Q: The target is a gamma-glutamylcyclotransferase from Methanobacterium, or possibly one domain of it.

Target sequence: MIYFAYGSNMKFERISERIEDVEYVDIGCLFDYKLLCNKKSVDGTGKANIVYSPGDIVWGVLFGIDDNYADKLDMIEKGYEREKFEIDTDNGKINANAYISNKLTDSPPSSYYKDLIVQGAVEYYLPSDYIEYLMGLPTQD

Starting minibinder: MSNEEIFRKWKRKAQKEYLEEVKKLRKERKKKKGKMSDEEWLSKLLKLIRKFIKQEKEFLKKLRQ

Structure prediction before any mutation:
Amino acid sequence: MIYFAYGSNMKFERISERIEDVEYVDIGCLFDYKLLCNKKSVDGTGKANIVYSPGDIVWGVLFGIDDNYADKLDMIEKGYEREKFEIDTDNGKINANAYISNKLTDSPPSSYYKDLIVQGAVEYYLPSDYIEYLMGLPTQD
Amino acid sequence: MSNEEIFRKWKRKAQKEYLEEVKKLRKERKKKKGKMSDEEWLSKLLKLIRKFIKQEKEFLKKLRQ
């Protein structure tokens, strides 16, 4: 399966510790969605989510993952639904699996969680204005 | 070719070069068998991205001249 990571799983070390044989495919973007840290979590912090938002763009990393690990990825993404999205890349459009949630919160993310997102974005050289957007996300600590 | 297309091609090449440098940093970390801390790793990664962002800004400046 092709997995579009836009949150903390963009950090290669993090996803590779959870899923074996993760392969980098490309970077890409999802049009008409916005990245927010508004997914409700049991620890009282917001987690990364995508929300339909015409004119906005979510940048992320496309990973290749063996289909045998799909259930394990679903367990890691507890509280999200796995859906297919068309992701634009410099090498064309790719239908990829991404996780989206309607379980929302107004609570900001922790600074630790935000740092994971920023580290992943830096690691894969996402657009510099997008990295600045991520760095500007408010945190509760 | 438009300035937008010229920049996009430059950025694609720059991103490939950047990812090769990140691979070298990962190999360096492995050779140290965990002696490179998360803090040291992040410091090296930030230094690398700052170099590439500087080159990108200089390229955009030249492109507008």
């Amino acid at each position: 399966m092709i997995y579009f990571a836009y949150g903390s799983n963009m950090k290669f070390e993090r996803i590779s510790e959870r899923i074996e044989d993760v392969e980098y495919v490309d970077i890409g973007c999802l049009f008409d969605y916005k990245l927010l840290c508004n997914k409700k979590s049991v620890d009282g912090t917001g987690k990364a989510n995508i929300v339909y938002s015409p004119g906005d763009i979510v940048w992320g990393v496309l990973f290749g993952i063996d289909d045998n690990y799909a259930d394990k990825l679903d367990m890691i993404e507890k509280g999200y639904e796995r859906e297919k999205f068309e992701i634009d890349t410099d090498n064309g459009k790719i239908n990829a699996n991404a996780y989206i949630s309607n379980k929302l919160t107004d609570s900001p993310p922790s600074s630790y969680y935000k740092d994971l997102i920023v580290q992943g974005a830096v690691e894969y050289y996402l657009p510099s204005d997008y990295i600045e957007y991520l760095m500007g996300l408010p945190t509760q600590d | 070719m438009s300035n937008e297309e010229i920049f996009r091609k430059w950025k694609r090449k720059a991103q490939k070069e950047y990812l090769e440098e990140v691979k070298k940093l990962r190999k360096e970390r492995k050779k140290k068998k965990g002696k490179m801390s998360d803090e040291e790793w992040l410091s090296k990664l930030l230094k690398l991205i700052r170099k590439f962002i500087k080159q990108e800004k200089e390229f955009l400046k030249k492109l507008r001249q």

How does this design sit?

A: Two binder helices lie against the target, mainly along its Val122, Glu123, Tyr124 and Tyr125. The structures and the changes in binding described here are predictions, not measurements. Changed residues always belong to the binder, and the partners they touch belong to the target.

Q: Tyr18 hydrogen-bonds to Val122's backbone and packs against Glu123 and Tyr125. Leu19 rests on Tyr24 and Tyr124, and Phe52 on Tyr125. If we change tyrosine 18 to phenylalanine, leucine 19 to asparagine and phenylalanine 52 to leucine, which way would binding move?

A: Sharply downward, most likely, and no reliable pose emerges. Losing a hydroxyl, a nonpolar contact or an aromatic ring could each contribute.

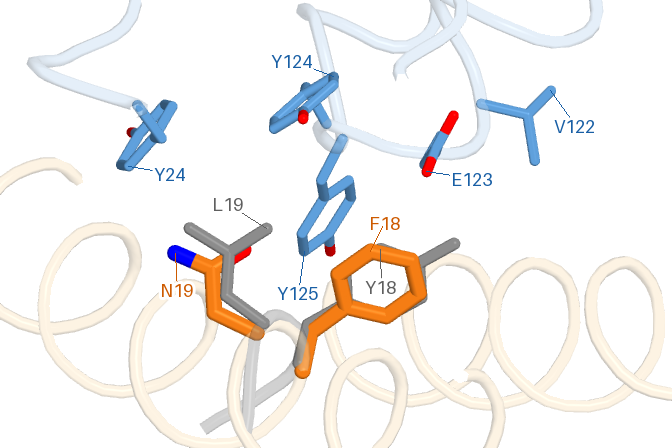
Tyrosine 18 to phenylalanine and leucine 19 to asparagine, overlaid on the parent pose near Tyr24 and Val122 to Tyr125, with old side chains gray, new ones orange and target residues blue. Here and below, any dashes link polar atoms that lie close in one sampled model; the description keeps to bonds found in a majority of the models.

Q: The binder's Lys11 packs against Tyr125, Arg12 forms a salt bridge with Asp90, and Glu56 hydrogen-bonds to Tyr125. What's the likely effect of lysine 11 to alanine, arginine 12 to lysine and glutamate 56 to serine?

A: Likely a large loss in binding, with placement uncertain. Shortening two neighbors of Tyr125 may loosen the hold on it.

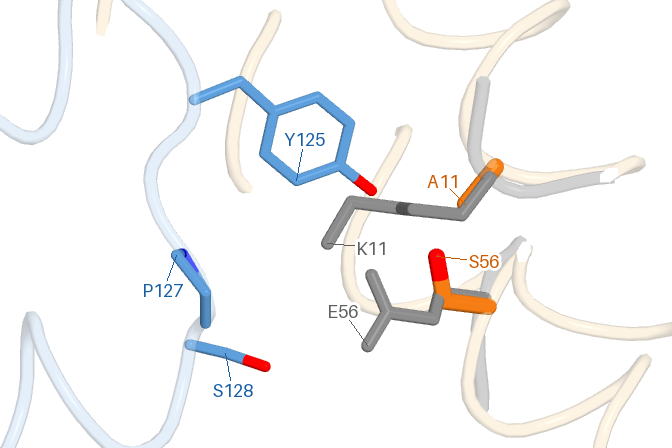
Lysine 11 to alanine and glutamate 56 to serine, overlaid on the parent pose near Tyr125, Pro127 and Ser128.

Q: Arg12 pairs with Asp90, Leu45 packs against Val122 and Glu123, and Ile53 grazes Tyr125 and Ser128. What's the verdict on arginine 12 to histidine, leucine 45 to aspartate and isoleucine 53 to threonine?

A: Unfavorable: much weaker predicted binding and no dependable pose. An aspartate beside nonpolar Val122 and acidic Glu123 is one plausible cause among the three.

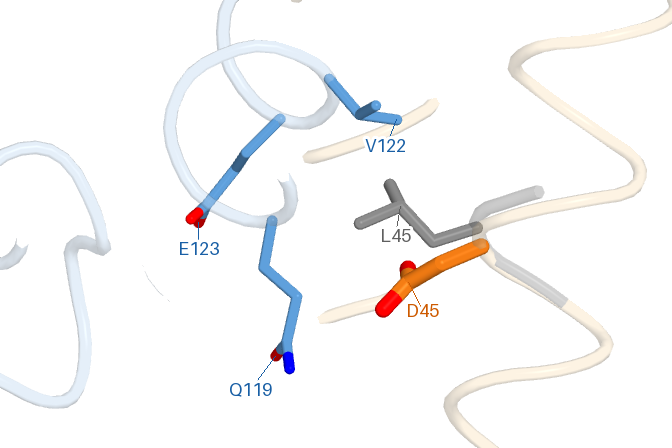
Leucine 45 to aspartate, overlaid on the parent pose near Gln119, Val122 and Glu123.

Q: Assume glutamate 56 to methionine alone, at the residue that hydrogen-bonds to Tyr125. Is binding predicted to drop?

A: Yes, steeply, and the binder finds no clear position. Methionine has the length but not the carboxylate, which suggests the hydrogen bond matters.

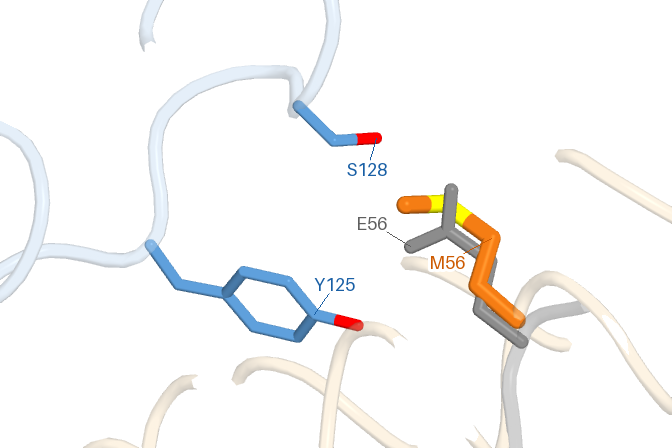
Glutamate 56 to methionine, overlaid on the parent pose near Tyr125 and Ser128.

Q: Arg26 packs against Phe12, forms a salt bridge with Glu123 and hydrogen-bonds to Tyr124. Tyr18 bonds to Val122, and Ile53 skims Tyr125. Where would tyrosine 18 to phenylalanine, arginine 26 to tyrosine and isoleucine 53 to methionine send binding?

A: Far downward, most likely, with no trustworthy pose. Polar contacts on the first helix are at stake, but the blame cannot be divided.

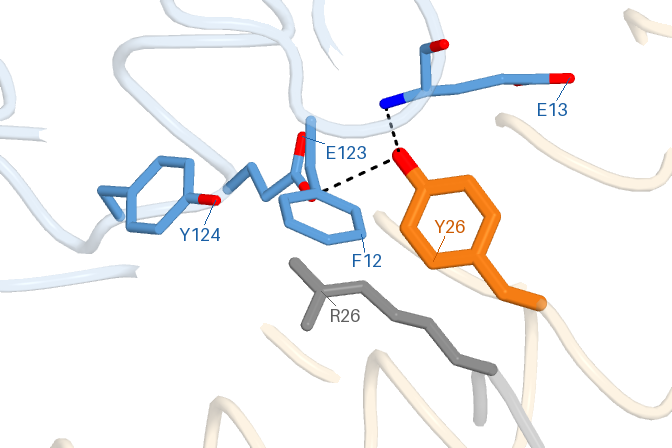
Arginine 26 to tyrosine, with the target's Phe12, Glu13, Glu123 and Tyr124.

Q: Arg12 meets Asp90, Leu42 lies on Gln119, and Leu45 on Val122 and Glu123. What should follow from arginine 12 to leucine, leucine 42 to phenylalanine and leucine 45 to threonine?

A: Likely a heavy loss in binding, and the arrangement is unresolved. Removing the charge and reshaping two packing residues may all count.

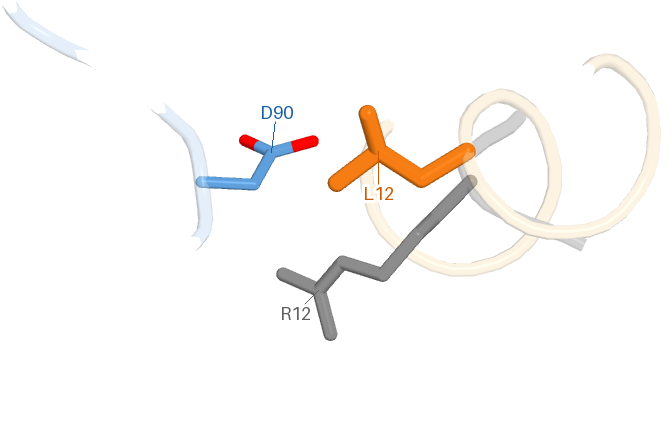
Arginine 12 to leucine, overlaid on the parent pose near Asp90.

Q: What's the verdict on glutamate 56 to serine alone, again at Tyr125's hydrogen-bond partner?

A: Unfavorable: far weaker binding is predicted. Serine hardly reaches Tyr125. Despite some new contacts elsewhere, the binder's Lys11 slips off that ring, Arg12 loses its salt bridge, and Gln15 loses its bond to Tyr24. Together with methionine, this suggests the position needs both reach and a hydrogen-bond acceptor.

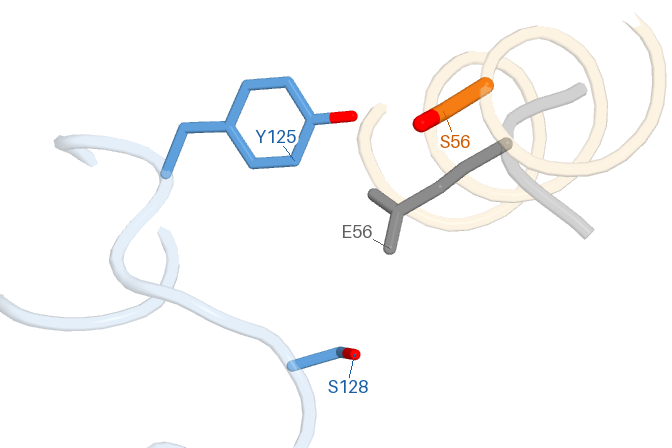
Glutamate 56 to serine, with the target's Tyr125 and Ser128.

Q: Assume arginine 26 to glutamine, at the residue touching Phe12, Glu123 and Tyr124. Is binding predicted to drop?

A: Yes, substantially. Gln26 hydrogen-bonds to Glu123, but the salt bridge and the other two contacts disappear. A shorter, neutral side chain apparently cannot serve all three partners.

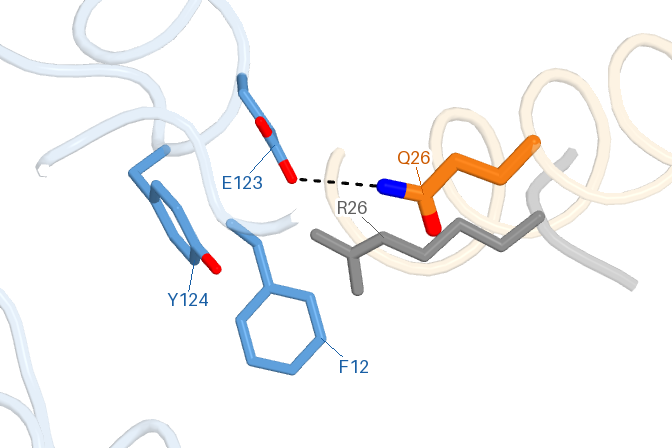
Arginine 26 to glutamine, with the target's Phe12, Glu123 and Tyr124.

Q: With those same three partners, which way would binding move on arginine 26 to tyrosine alone?

A: Strongly downward, most likely, without a settled pose. This change could account for the earlier triple variant's loss by itself. Like glutamine, tyrosine offers acidic Glu123 no positive charge.

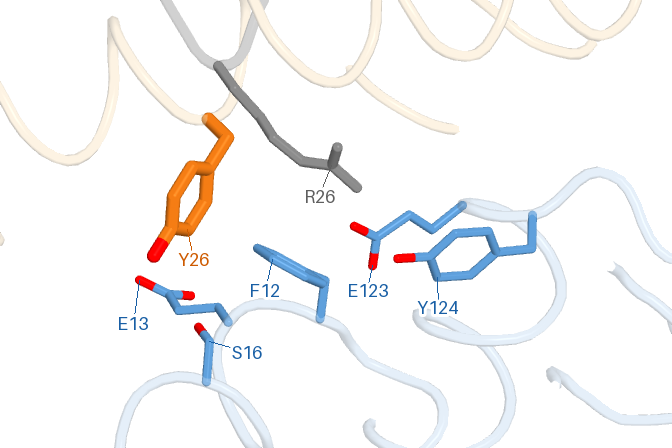
Arginine 26 to tyrosine, with the target's Phe12, Glu13, Ser16, Glu123 and Tyr124.

Q: Tyr18 touches Val122, Glu123 and Tyr125. What's the likely effect of tyrosine 18 to alanine?

A: Likely a large loss in binding, with no convincing pose. Alanine removes both ring and hydroxyl, probably leaving a gap in the middle of the interface.

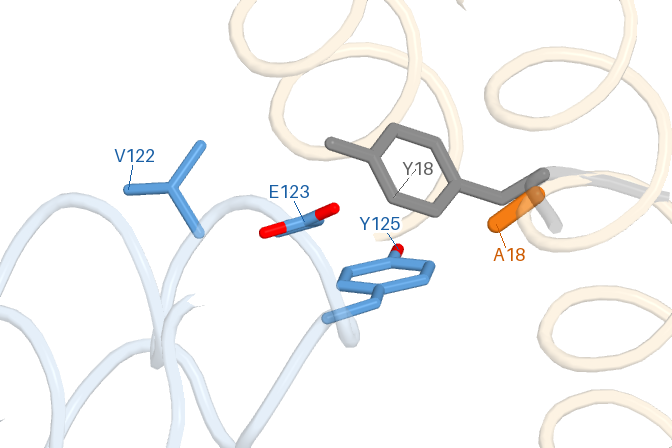
Tyrosine 18 to alanine, overlaid on the parent pose near Val122, Glu123 and Tyr125.

Q: Arg12 pairs with Asp90, Leu19 covers Tyr24 and Tyr124, and Leu42 meets Gln119. What's the verdict on arginine 12 to histidine, leucine 19 to isoleucine and leucine 42 to methionine?

A: Unfavorable: weaker predicted binding, though less drastically so. All three keep their packing partners, but His12 makes no salt bridge. That may explain it, as might subtler differences in fit.

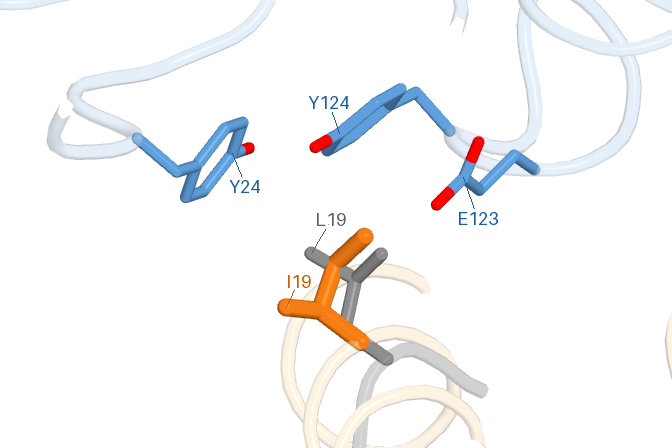
Leucine 19 to isoleucine, with the target's Tyr24, Glu123 and Tyr124.

Q: Gln15 hydrogen-bonds to Tyr24 and Tyr124's backbone and packs against Tyr125, while Arg12 holds Asp90 and Tyr18 holds Val122. Assume arginine 12 to lysine, glutamine 15 to leucine and tyrosine 18 to glutamate. Is binding predicted to drop?

A: Yes, markedly, and the pose is undetermined. Leucine cannot make glutamine's side-chain hydrogen bonds, though its share of the loss is unknown.

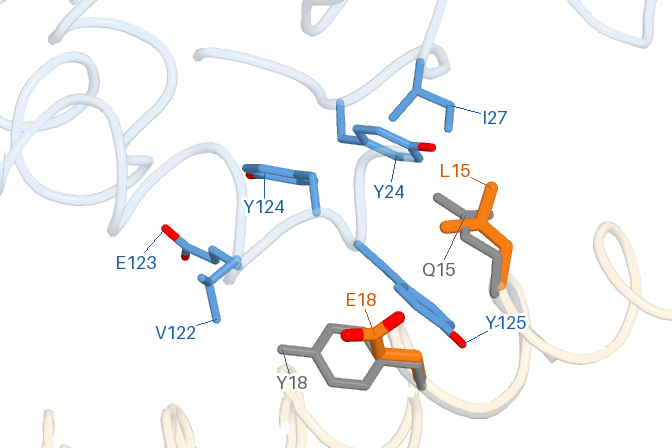
Glutamine 15 to leucine and tyrosine 18 to glutamate, overlaid on the parent pose near Tyr24, Ile27 and Val122 to Tyr125.

Q: If the parent sequence takes only tyrosine 18 to glutamate, beside Val122, Glu123 and Tyr125, where would binding go?

A: Well downward, most likely, again without a reliable pose. As with alanine, the ring and hydroxyl are gone, and a negative charge near Glu123 may add repulsion.

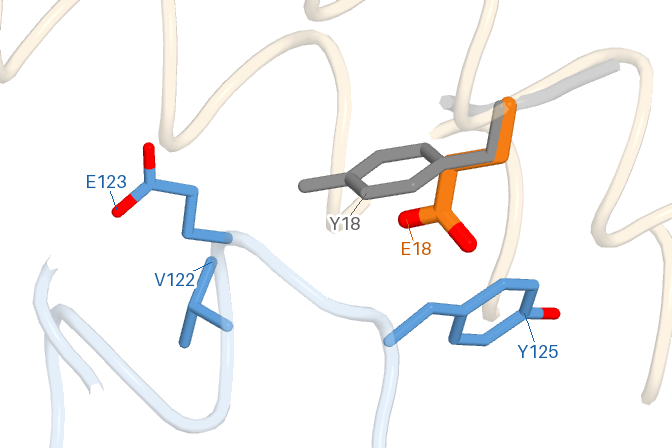
Tyrosine 18 to glutamate, overlaid on the parent pose near Val122, Glu123 and Tyr125.

Q: Asp38 sits near the like-charged Glu13. What's the likely effect of aspartate 38 to glutamate?

A: Likely a gain in binding. Glu38 remains near Glu13 but forms a salt bridge with the target's Lys11, perhaps helped by its extra length. This variant becomes the parent sequence.

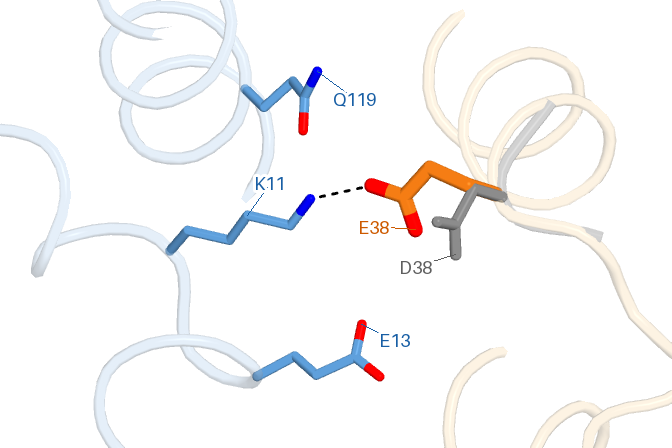
Aspartate 38 to glutamate, with the target's Lys11, Glu13 and Gln119.

Q: Ala14 just brushes Tyr125, Ile49 packs against Val122 and Tyr125, and Arg50 has no lasting contact. What's the verdict on alanine 14 to phenylalanine, isoleucine 49 to tyrosine and arginine 50 to lysine?

A: Favorable: stronger predicted binding, and all three are carried forward with Glu38. Phe14 packs against Tyr125. Tyr49 keeps isoleucine's partners, adds Ser128 and Ile131, and hydrogen-bonds to the backbones of Leu126 and Ser128. Lys50 makes no steady contact. Elsewhere, Glu38 gains a bond to Gln119, while Arg26 loses its bond to Tyr124. The two new rings probably enclose Tyr125 more fully, but no single change can take the credit.

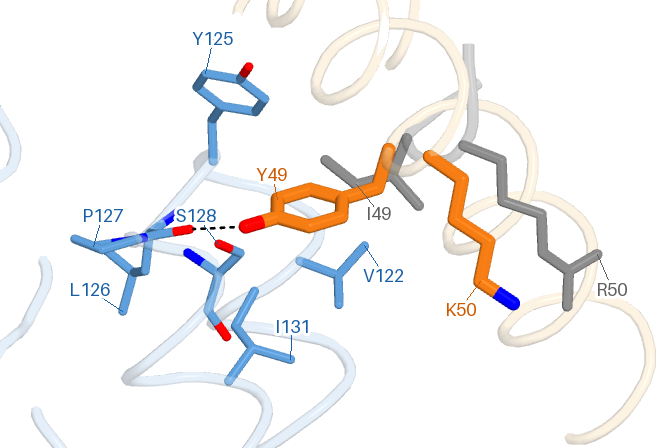
Isoleucine 49 to tyrosine and arginine 50 to lysine, with the target's Val122, Tyr125 to Ser128, and Ile131.

Q: Glu38 now pairs with the target's Lys11, bonds to Gln119 and lies near Glu13. Assume glutamate 38 to aspartate. Is binding predicted to drop?

A: No, it's predicted to stay about level. Asp38 keeps the salt bridge, losing both the Gln119 bond and the close approach to Glu13, which may offset each other. The extra length seems unnecessary in this setting. The parent sequence keeps glutamate.

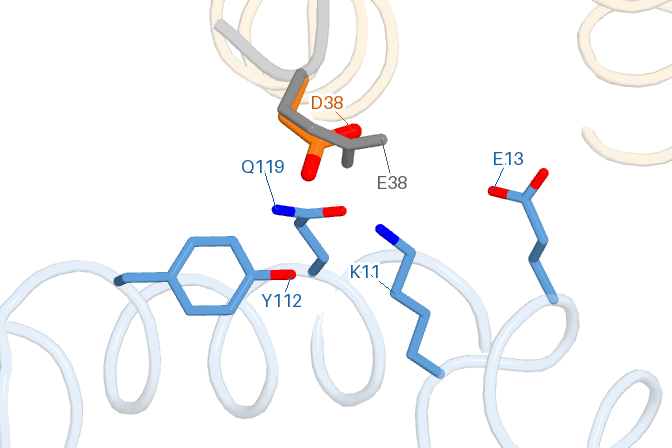
Glutamate 38 to aspartate, with the target's Lys11, Glu13, Tyr112 and Gln119.

Q: Which design comes out best overall?

A: The one with Phe14, Glu38, Tyr49 and Lys50. It is predicted to bind far better than the start, with a confidently modelled interface.

Final sequence: MSNEEIFRKWKRKFQKEYLEEVKKLRKERKKKKGKMSEEEWLSKLLKLYKKFIKQEKEFLKKLRQ

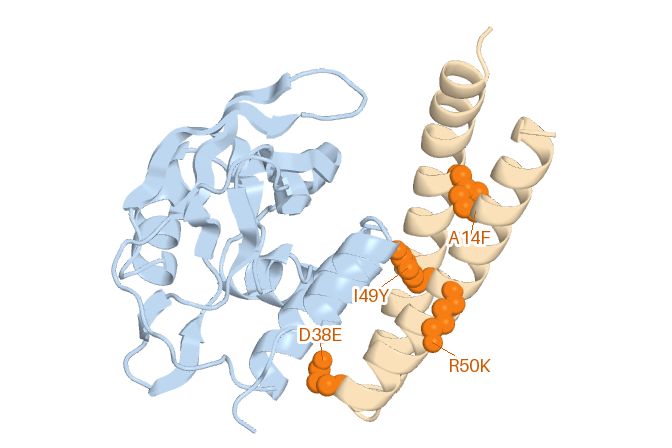
The final complex, with the target pale blue, the binder pale orange and side chains that differ from the start as orange spheres.

Q: What does this target want from a binder?

A: The predictions favor surrounding the target's Tyr125 with aromatic rings at binder positions 14, 18, 49 and 52, plus a long hydrogen-bond acceptor, glutamate, at 56. Tyrosines at 18 and 49 also bond to the target's backbone. Around this center, they favor arginine at 26 for Glu123 and Phe12, and an acid at 38 for the target's Lys11.

With less certainty, since these change only in groups, they support keeping Arg12 near Asp90, Gln15 for its hydrogen bonds, and leucines at 19, 42 and 45 for packing. The changes most clearly disfavored are a small or acidic residue at 18, a neutral one at 26, and a short or nonpolar one at 56.